# Designing a minibinder against phosphoadenosine 5'-phosphosulfate reductase

Phosphoadenosine 5'-phosphosulfate reductase is an enzyme of sulfate assimilation. The site considered here combines helices, strands and loops, and the binder is a 69-residue miniprotein that meets it with two helices.

Target sequence: MKSAASSETIGTTPGPTTGEDGEMTEAPEVMVPMAVQNELLEGRKLLEAMEPQQRLAWGLEQFGENFALTTSFGIQSAVLLHMLSTLPGGDAVRVIWIDTGYLPPETYSYAAQLTQQLRIRLVVSQSEMSPARMEALHGRLWESGRVEDLETYHRIRKVEPLERALNDLNTRCWASGVRRGQTDHRRSMTALDPIRERWSLRPLLEWTKRDVYYYMQENNLPQHPLFEQGYSTVGDWHSSGPDVGDLSGRDTRFGGLKQECGIHLPQEVNEGLMGEGI

Starting binder: MEEMVERAAKLVLRAYKQGKISFPELFNKVLDIQYAAKTGDFAKIKRLFRDLPEDIRREMDEIVEEYRR

This is the structural model for those sequences.
Amino acid sequence: MKSAASSETIGTTPGPTTGEDGEMTEAPEVMVPMAVQNELLEGRKLLEAMEPQQRLAWGLEQFGENFALTTSFGIQSAVLLHMLSTLPGGDAVRVIWIDTGYLPPETYSYAAQLTQQLRIRLVVSQSEMSPARMEALHGRLWESGRVEDLETYHRIRKVEPLERALNDLNTRCWASGVRRGQTDHRRSMTALDPIRERWSLRPLLEWTKRDVYYYMQENNLPQHPLFEQGYSTVGDWHSSGPDVGDLSGRDTRFGGLKQECGIHLPQEVNEGLMGEGI
Amino acid sequence: MEEMVERAAKLVLRAYKQGKISFPELFNKVLDIQYAAKTGDFAKIKRLFRDLPEDIRREMDEIVEEYRR
């Protein structure tokens, strides 16, 4: 006789942190019960046949007030934000932005411009730990060169504020500008994946840099001011730079360090807010 | 264990196939069942079924009784 005696054992589970060994990835969507995996697959096939605007509309229709969008106000963020603004009911959708306290001034001004122009219903979330307190207690985590410090930085500045915002809004599905990209990767990302007891919707998953560029030109969307200075991605000021030689895109984040240790970063940080400009 | 979650997910799937709930309701209920099972909250599991057809609710009540022992 087998009993499924489940209890509040939250504090003792090694959990997702043990799945970041760099060999086989982490917390795959196999957390979804076997009984409904075929239906998930069929839903994914439906979404794969849709254009990005249709995927976004699907998310809003299916999740209503429990649907949110996340943004970084980066180089390519205007695309998904504009698509949202063109949908019936899109003006009611909450758009979550994580203010790390380390963003360039240009990102703050760009966020204000886009928010006003597109009439975004913006929700700004910040760490409970100010930048000054974090630096006093932990130092300048971004400067140490150690992966563990970068993970701590991202947890404090991005992951925890994101989780709090999702909880506060009772979000069941969030859409982001995540794109699969062309670099080597063994990821199994789909347009809709279960993550941390919520759904991640990725309307732009198959879009290329060319698709993004074309959309922005066709809709005359304002670009992040740092794009004109040669930035292909923008995050925090201390970890962003213009393209130099063979470094481009996300490779310029943290002076290239992020690419070397990107396989160790938490998946949810990579999906939503870290250099979302791509 | 996951056996109870699998059985409960099959019941929610049946309601979905009958057209009683939408696609996201199917997956939202299933995710909520998984979480409630982890915390041993059988009362919450039963509440998740209250808007489903009576025959499905009865089957879930029977499953809960099996695992509360």

The target offers a largely nonpolar surface made of V36, L40, G43, W58, F63, L192 and W199, along with charged E39, R172 and E197 and a loop around P33. Binder helix 1 lies against that loop and target E39, while helix 2 spans the nonpolar surface and reaches target R172 and E197.

Every structure and binding effect here is computed, so treat it as a plausible estimate that has not been measured. Each variant is compared with the working design, the best so far. All swaps are in the binder.

## Helix 2 near target R172 and E197

What happens when the starting binder receives N28F/K38A?

Prediction: The variant is expected to be a weaker binder, and the working design stays. Binder N28 rests against target R172, while K38 has no steady partner. The variant cannot be placed reliably, so its contacts are unknown. A phenyl ring may be too bulky beside the arginine, although the two swaps cannot be separated.

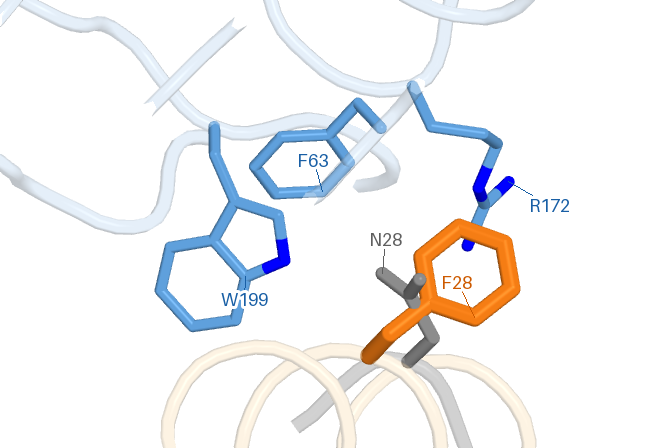
N28F near target F63, R172 and W199, with the old side chain gray, the new one orange and target residues blue. Throughout, dashed lines are the polar contacts of just the one model drawn; the description keeps to bonds found in a majority of the models.

How does M4L/Y35K fare?

Prediction: Computed binding goes up, and this becomes the working design. Binder position 4, in helix 1, makes no lasting target contact as either methionine or leucine. At position 35, lysine lies against target E197 as tyrosine did. A positive charge plausibly suits this acidic neighbour, but M4L may also contribute.

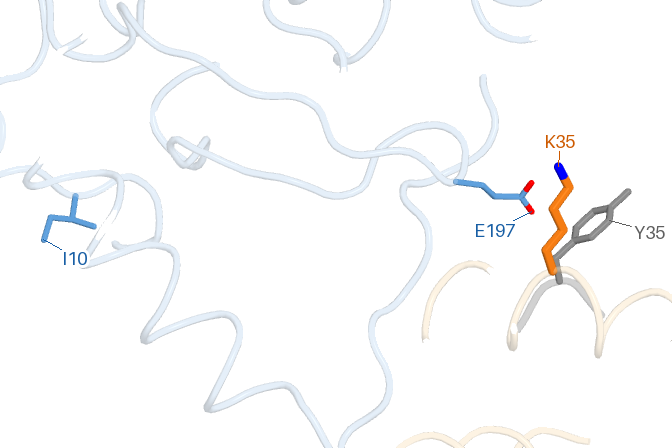
Y35K with target I10 and E197.

## The start of helix 2 and its neighbours

What does P24N/D32R do?

Prediction: This variant is predicted to bind much more weakly and is set aside. Binder P24 sits against target W58, Q62 and F63, and D32 forms a salt bridge with target R172. The variant adopts a different pose, in which N24 only grazes target E197 and R32 has no steady partner. Reversing the charge opposite R172 probably contributes, as may placing a polar amide beside aromatic rings.

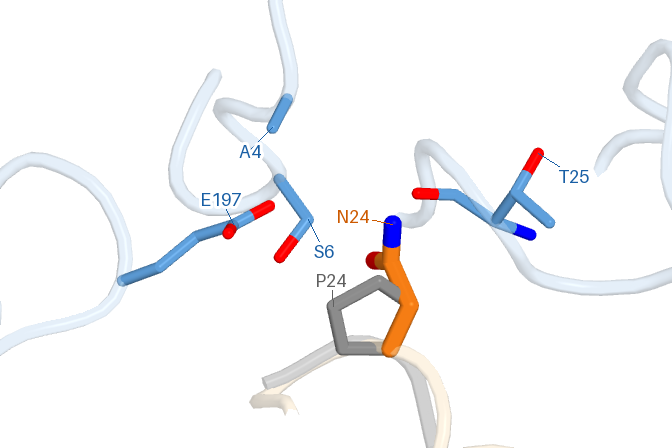
P24N with target A4, S6, T25 and E197, the old binder overlaid on the new pose.

What follows from F23R/N28L?

Prediction: Computed binding goes down sharply, so neither swap is kept. In the working design, binder F23 covers target L40, G43, W58 and L192, while N28 touches target R172 and hydrogen-bonds to W199. No dependable pose emerges for the variant. Arginine would bring charge into a nonpolar patch, and leucine cannot make the side-chain hydrogen bonds of asparagine.

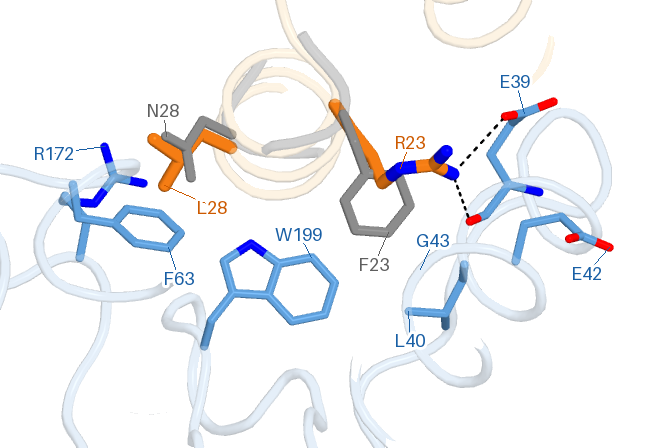
F23R/N28L with target E39, L40, E42, G43, F63, R172 and W199.

How does L13H/P24R compare?

Prediction: It is predicted to bind more weakly, leaving the working design unchanged. In helix 1, L13 leans on target E39; histidine adds a hydrogen bond there and reaches target A35 and V36. R24 keeps target Q62 and F63 but loses W58. Elsewhere, binder L26 gains target V36, F23 leaves target G43, and N28 loses its bond to target W199. The long arginine may unsettle helix 2, outweighing the new contacts.

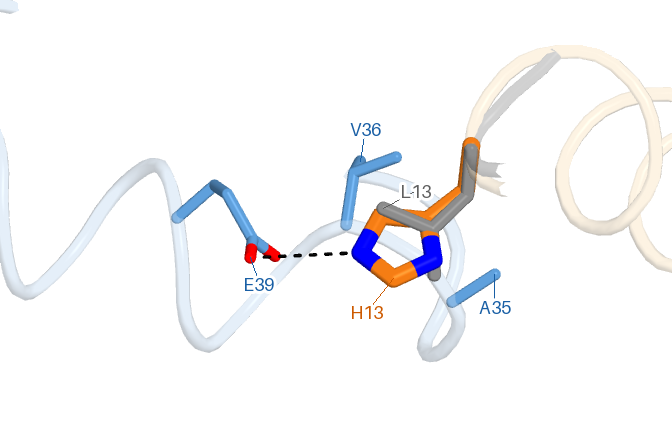
L13H with target A35, V36 and E39, the old binder overlaid on the new pose.

What comes of P24A/N28T?

Prediction: The variant is expected to be a much stronger binder, and both swaps carry forward. A24 gives up target W58, keeps Q62 and F63, and adds a backbone hydrogen bond to Q62. Unlike proline, alanine has a backbone NH to donate, and its small size may allow a close approach. T28 stays against target R172 without the old bond to W199, and binder L26 loses target E39. Compact side chains appear to suit this region, though neither swap is tested alone.

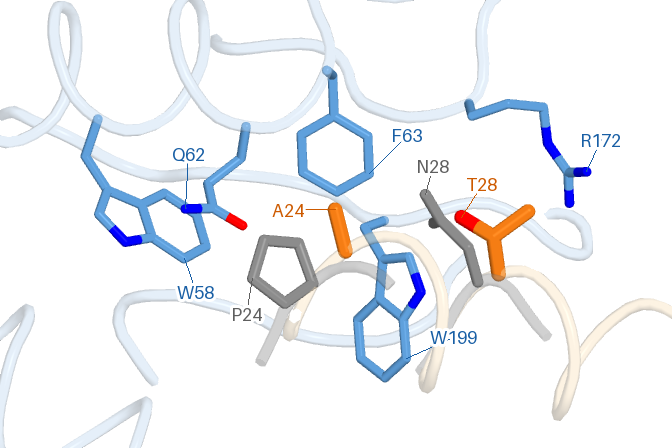
P24A/N28T with target W58, Q62, F63, R172 and W199.

## Outlying positions and the central face

What is the effect of V12L/Q18E/I33V?

Prediction: The variant is predicted to bind more tightly and becomes the working design. Positions 12 and 18 in helix 1 and 33 in helix 2 have no steady target contact before or after, and binder V30 loses its contact with target V36. The contacts do not explain the gain; a change in the binder's own packing or charge is one possibility.

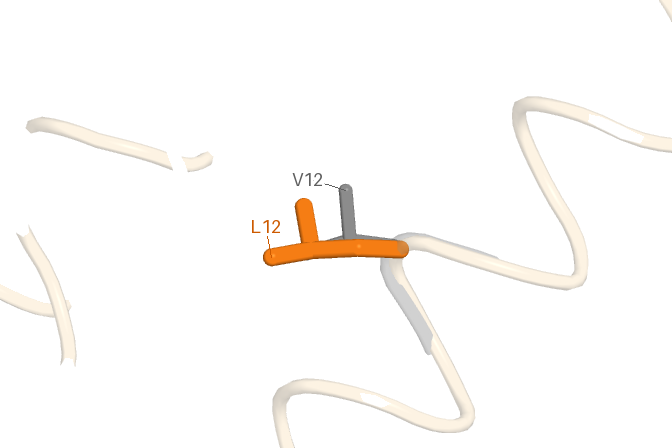
V12L, with the old binder overlaid on the new pose and no target residue near enough to draw.

Where does K10R/F23E lead?

Prediction: Computed binding goes down steeply, and the variant is dropped. K10, in helix 1, only brushes target A35, whereas F23 lies against target G43, W58 and L192. The variant's placement is too uncertain to read contacts from. K10R preserves charge, so the likelier cause is a carboxylate on the nonpolar patch, close to acidic target E39.

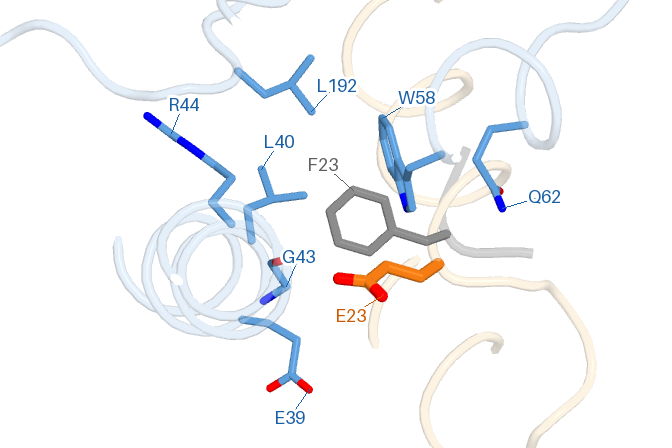
F23E with target E39, L40, G43, R44, W58, Q62 and L192.

How does the binder respond to T28W/Q34V?

Prediction: It is expected to be a far weaker binder, so the working design stands. W28 retains threonine's contact with target R172 and adds F63. V34 keeps target P33 and reaches target V30, but loses glutamine's hydrogen bond to the backbone of target M31. Binder V30 also regains target V36. The lost bond or the bulk at position 28 may outweigh these additions.

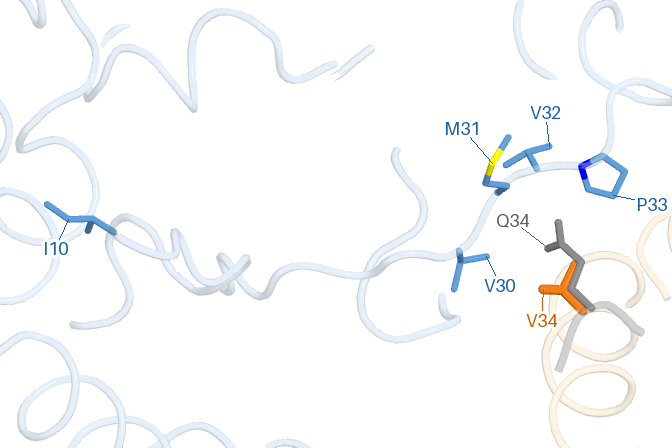
Q34V with target I10, V30, M31, V32 and P33.

What about K10M/F27A?

Prediction: Predicted binding is much weaker, and the swaps are discarded. Binder F27 spans target V36, E39, L40 and W199, with a backbone hydrogen bond to W199. Alanine retains only a nonpolar contact with W199. M10 trades a glancing touch on target A35 for contact with P33, and binder V30 regains target V36, but these probably cannot replace the missing ring.

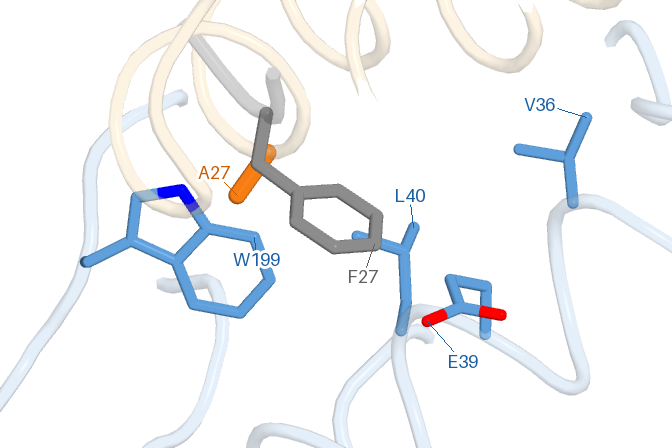
F27A with target V36, E39, L40 and W199.

## Around target E39 and the aromatic residues

What does E2S/L26E change?

Prediction: Computed binding goes down, and the working design is retained. Binder position 2 has no steady target contact in either form. L26, in helix 2, just reaches target V36, while its replacement puts a negative charge near target E39. The salt bridge between binder K17 and target E39 also disappears, suggesting that the extra acid disturbs this charge pairing.

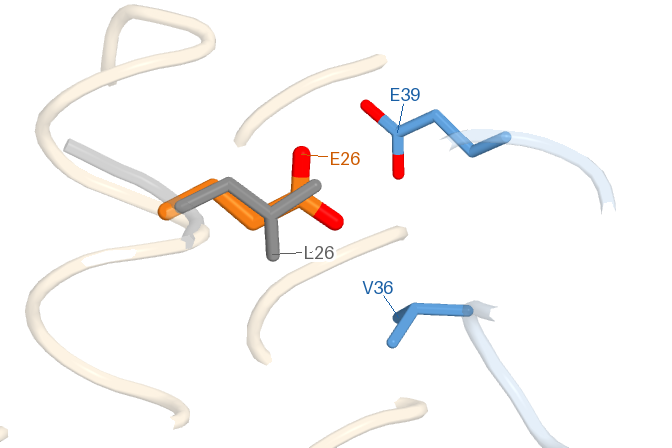
L26E with target V36 and E39.

How does F27P/K35L turn out?

Prediction: The variant is predicted to bind far more weakly and is not kept. Its position on the target is unresolved. Proline removes the F27 ring from target V36, E39, L40 and W199, and may bend helix 2. Leucine cannot form the salt bridge that K35 now makes with target E197. Either loss could matter.

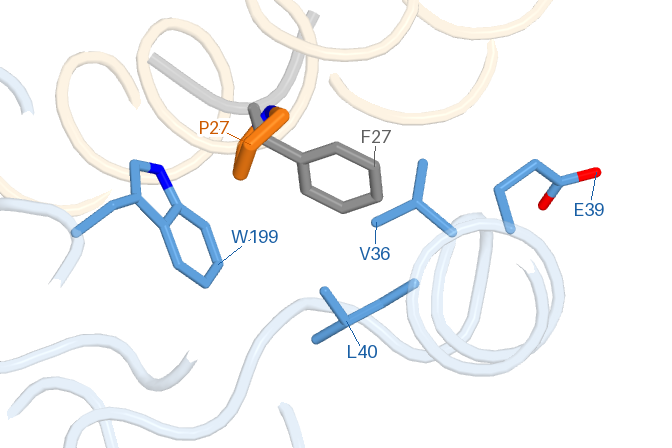
F27P with target V36, E39, L40 and W199, the variant overlaid on the earlier design's pose.

What results from F23Y/K38V?

Prediction: A much weaker binder is expected, so the working design holds. Y23 keeps phenylalanine's contacts with target G43 and W58, adds E39 and hydrogen-bonds to the backbone of target E39 and L40, but loses L192. V38 gives up lysine's faint contact with target T12, while binder V30 regains target V36. The hydroxyl may pull the ring from its nonpolar seat, though K38V could share responsibility.

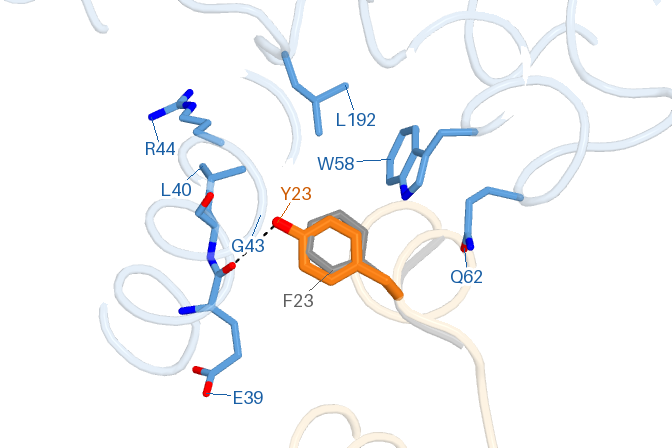
F23Y with target E39, L40, G43, R44, W58, Q62 and L192.

What happens with F23M/A24V/K35R?

Prediction: Computed binding goes down by a wide margin, and the variant is set aside. M23 loses target W58 and L192 and only skims E39 and G43. V24 adds target W58 to Q62 and F63 but loses the backbone bond to Q62. R35 keeps the salt bridge to target E197 and hydrogen-bonds to N167, yet approaches the like charges of target R172 and R198.

Binder L26 and V30 gain contacts, while V5 loses target P33, and F27 loses target V36 and its bond to W199. The interface appears to loosen at its aromatic centre, but no single swap can be blamed.

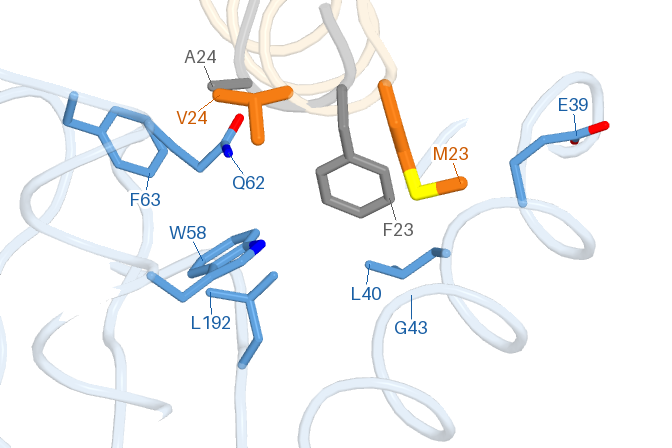
F23M/A24V with target E39, L40, G43, W58, Q62, F63 and L192.

## The resulting design

The best design carries M4L/V12L/Q18E/P24A/N28T/I33V/Y35K. It is predicted to bind much more tightly than the starting binder, with a confidently modelled interface.

Final binder: MEELVERAAKLLLRAYKEGKISFAELFTKVLDVQKAAKTGDFAKIKRLFRDLPEDIRREMDEIVEEYRR

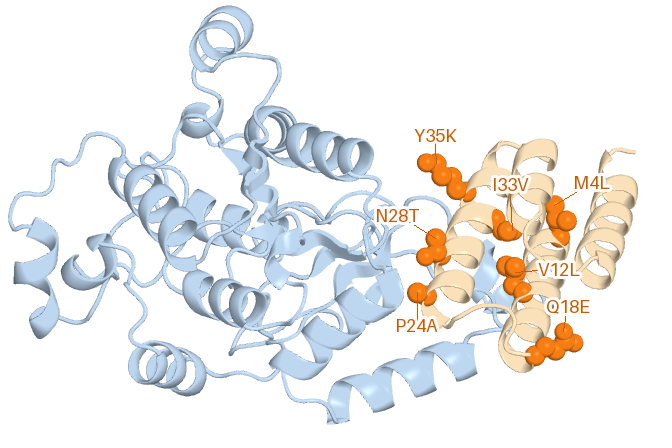
The whole final complex, with the target pale blue, the binder pale orange and side chains that differ from the start as orange spheres.

## What this target wants

Because swaps come in groups, these preferences are inferences. The predictions favor phenylalanine at binder position 23, against target G43, W58 and L192, and at 27, against target V36, E39, L40 and W199. They also favor compact neighbours: alanine at 24, with its backbone bond to target Q62, and threonine at 28, beside target R172.

Around this centre, the modelled interface pairs binder K17 with target E39, D32 with R172 and K35 with E197, while binder Q34 bonds to the backbone of target M31. Binder V5, E6, A9 and V30 hold the target's P33 loop, L13 and Y16 flank target E39, and L31 covers target W199.

The predictions argue against replacing either phenylalanine, even with tyrosine at 23, and against bulky side chains at 24 or 28, an acid at 26 or a positive charge at 32. Extra contacts alone do not ensure tighter computed binding.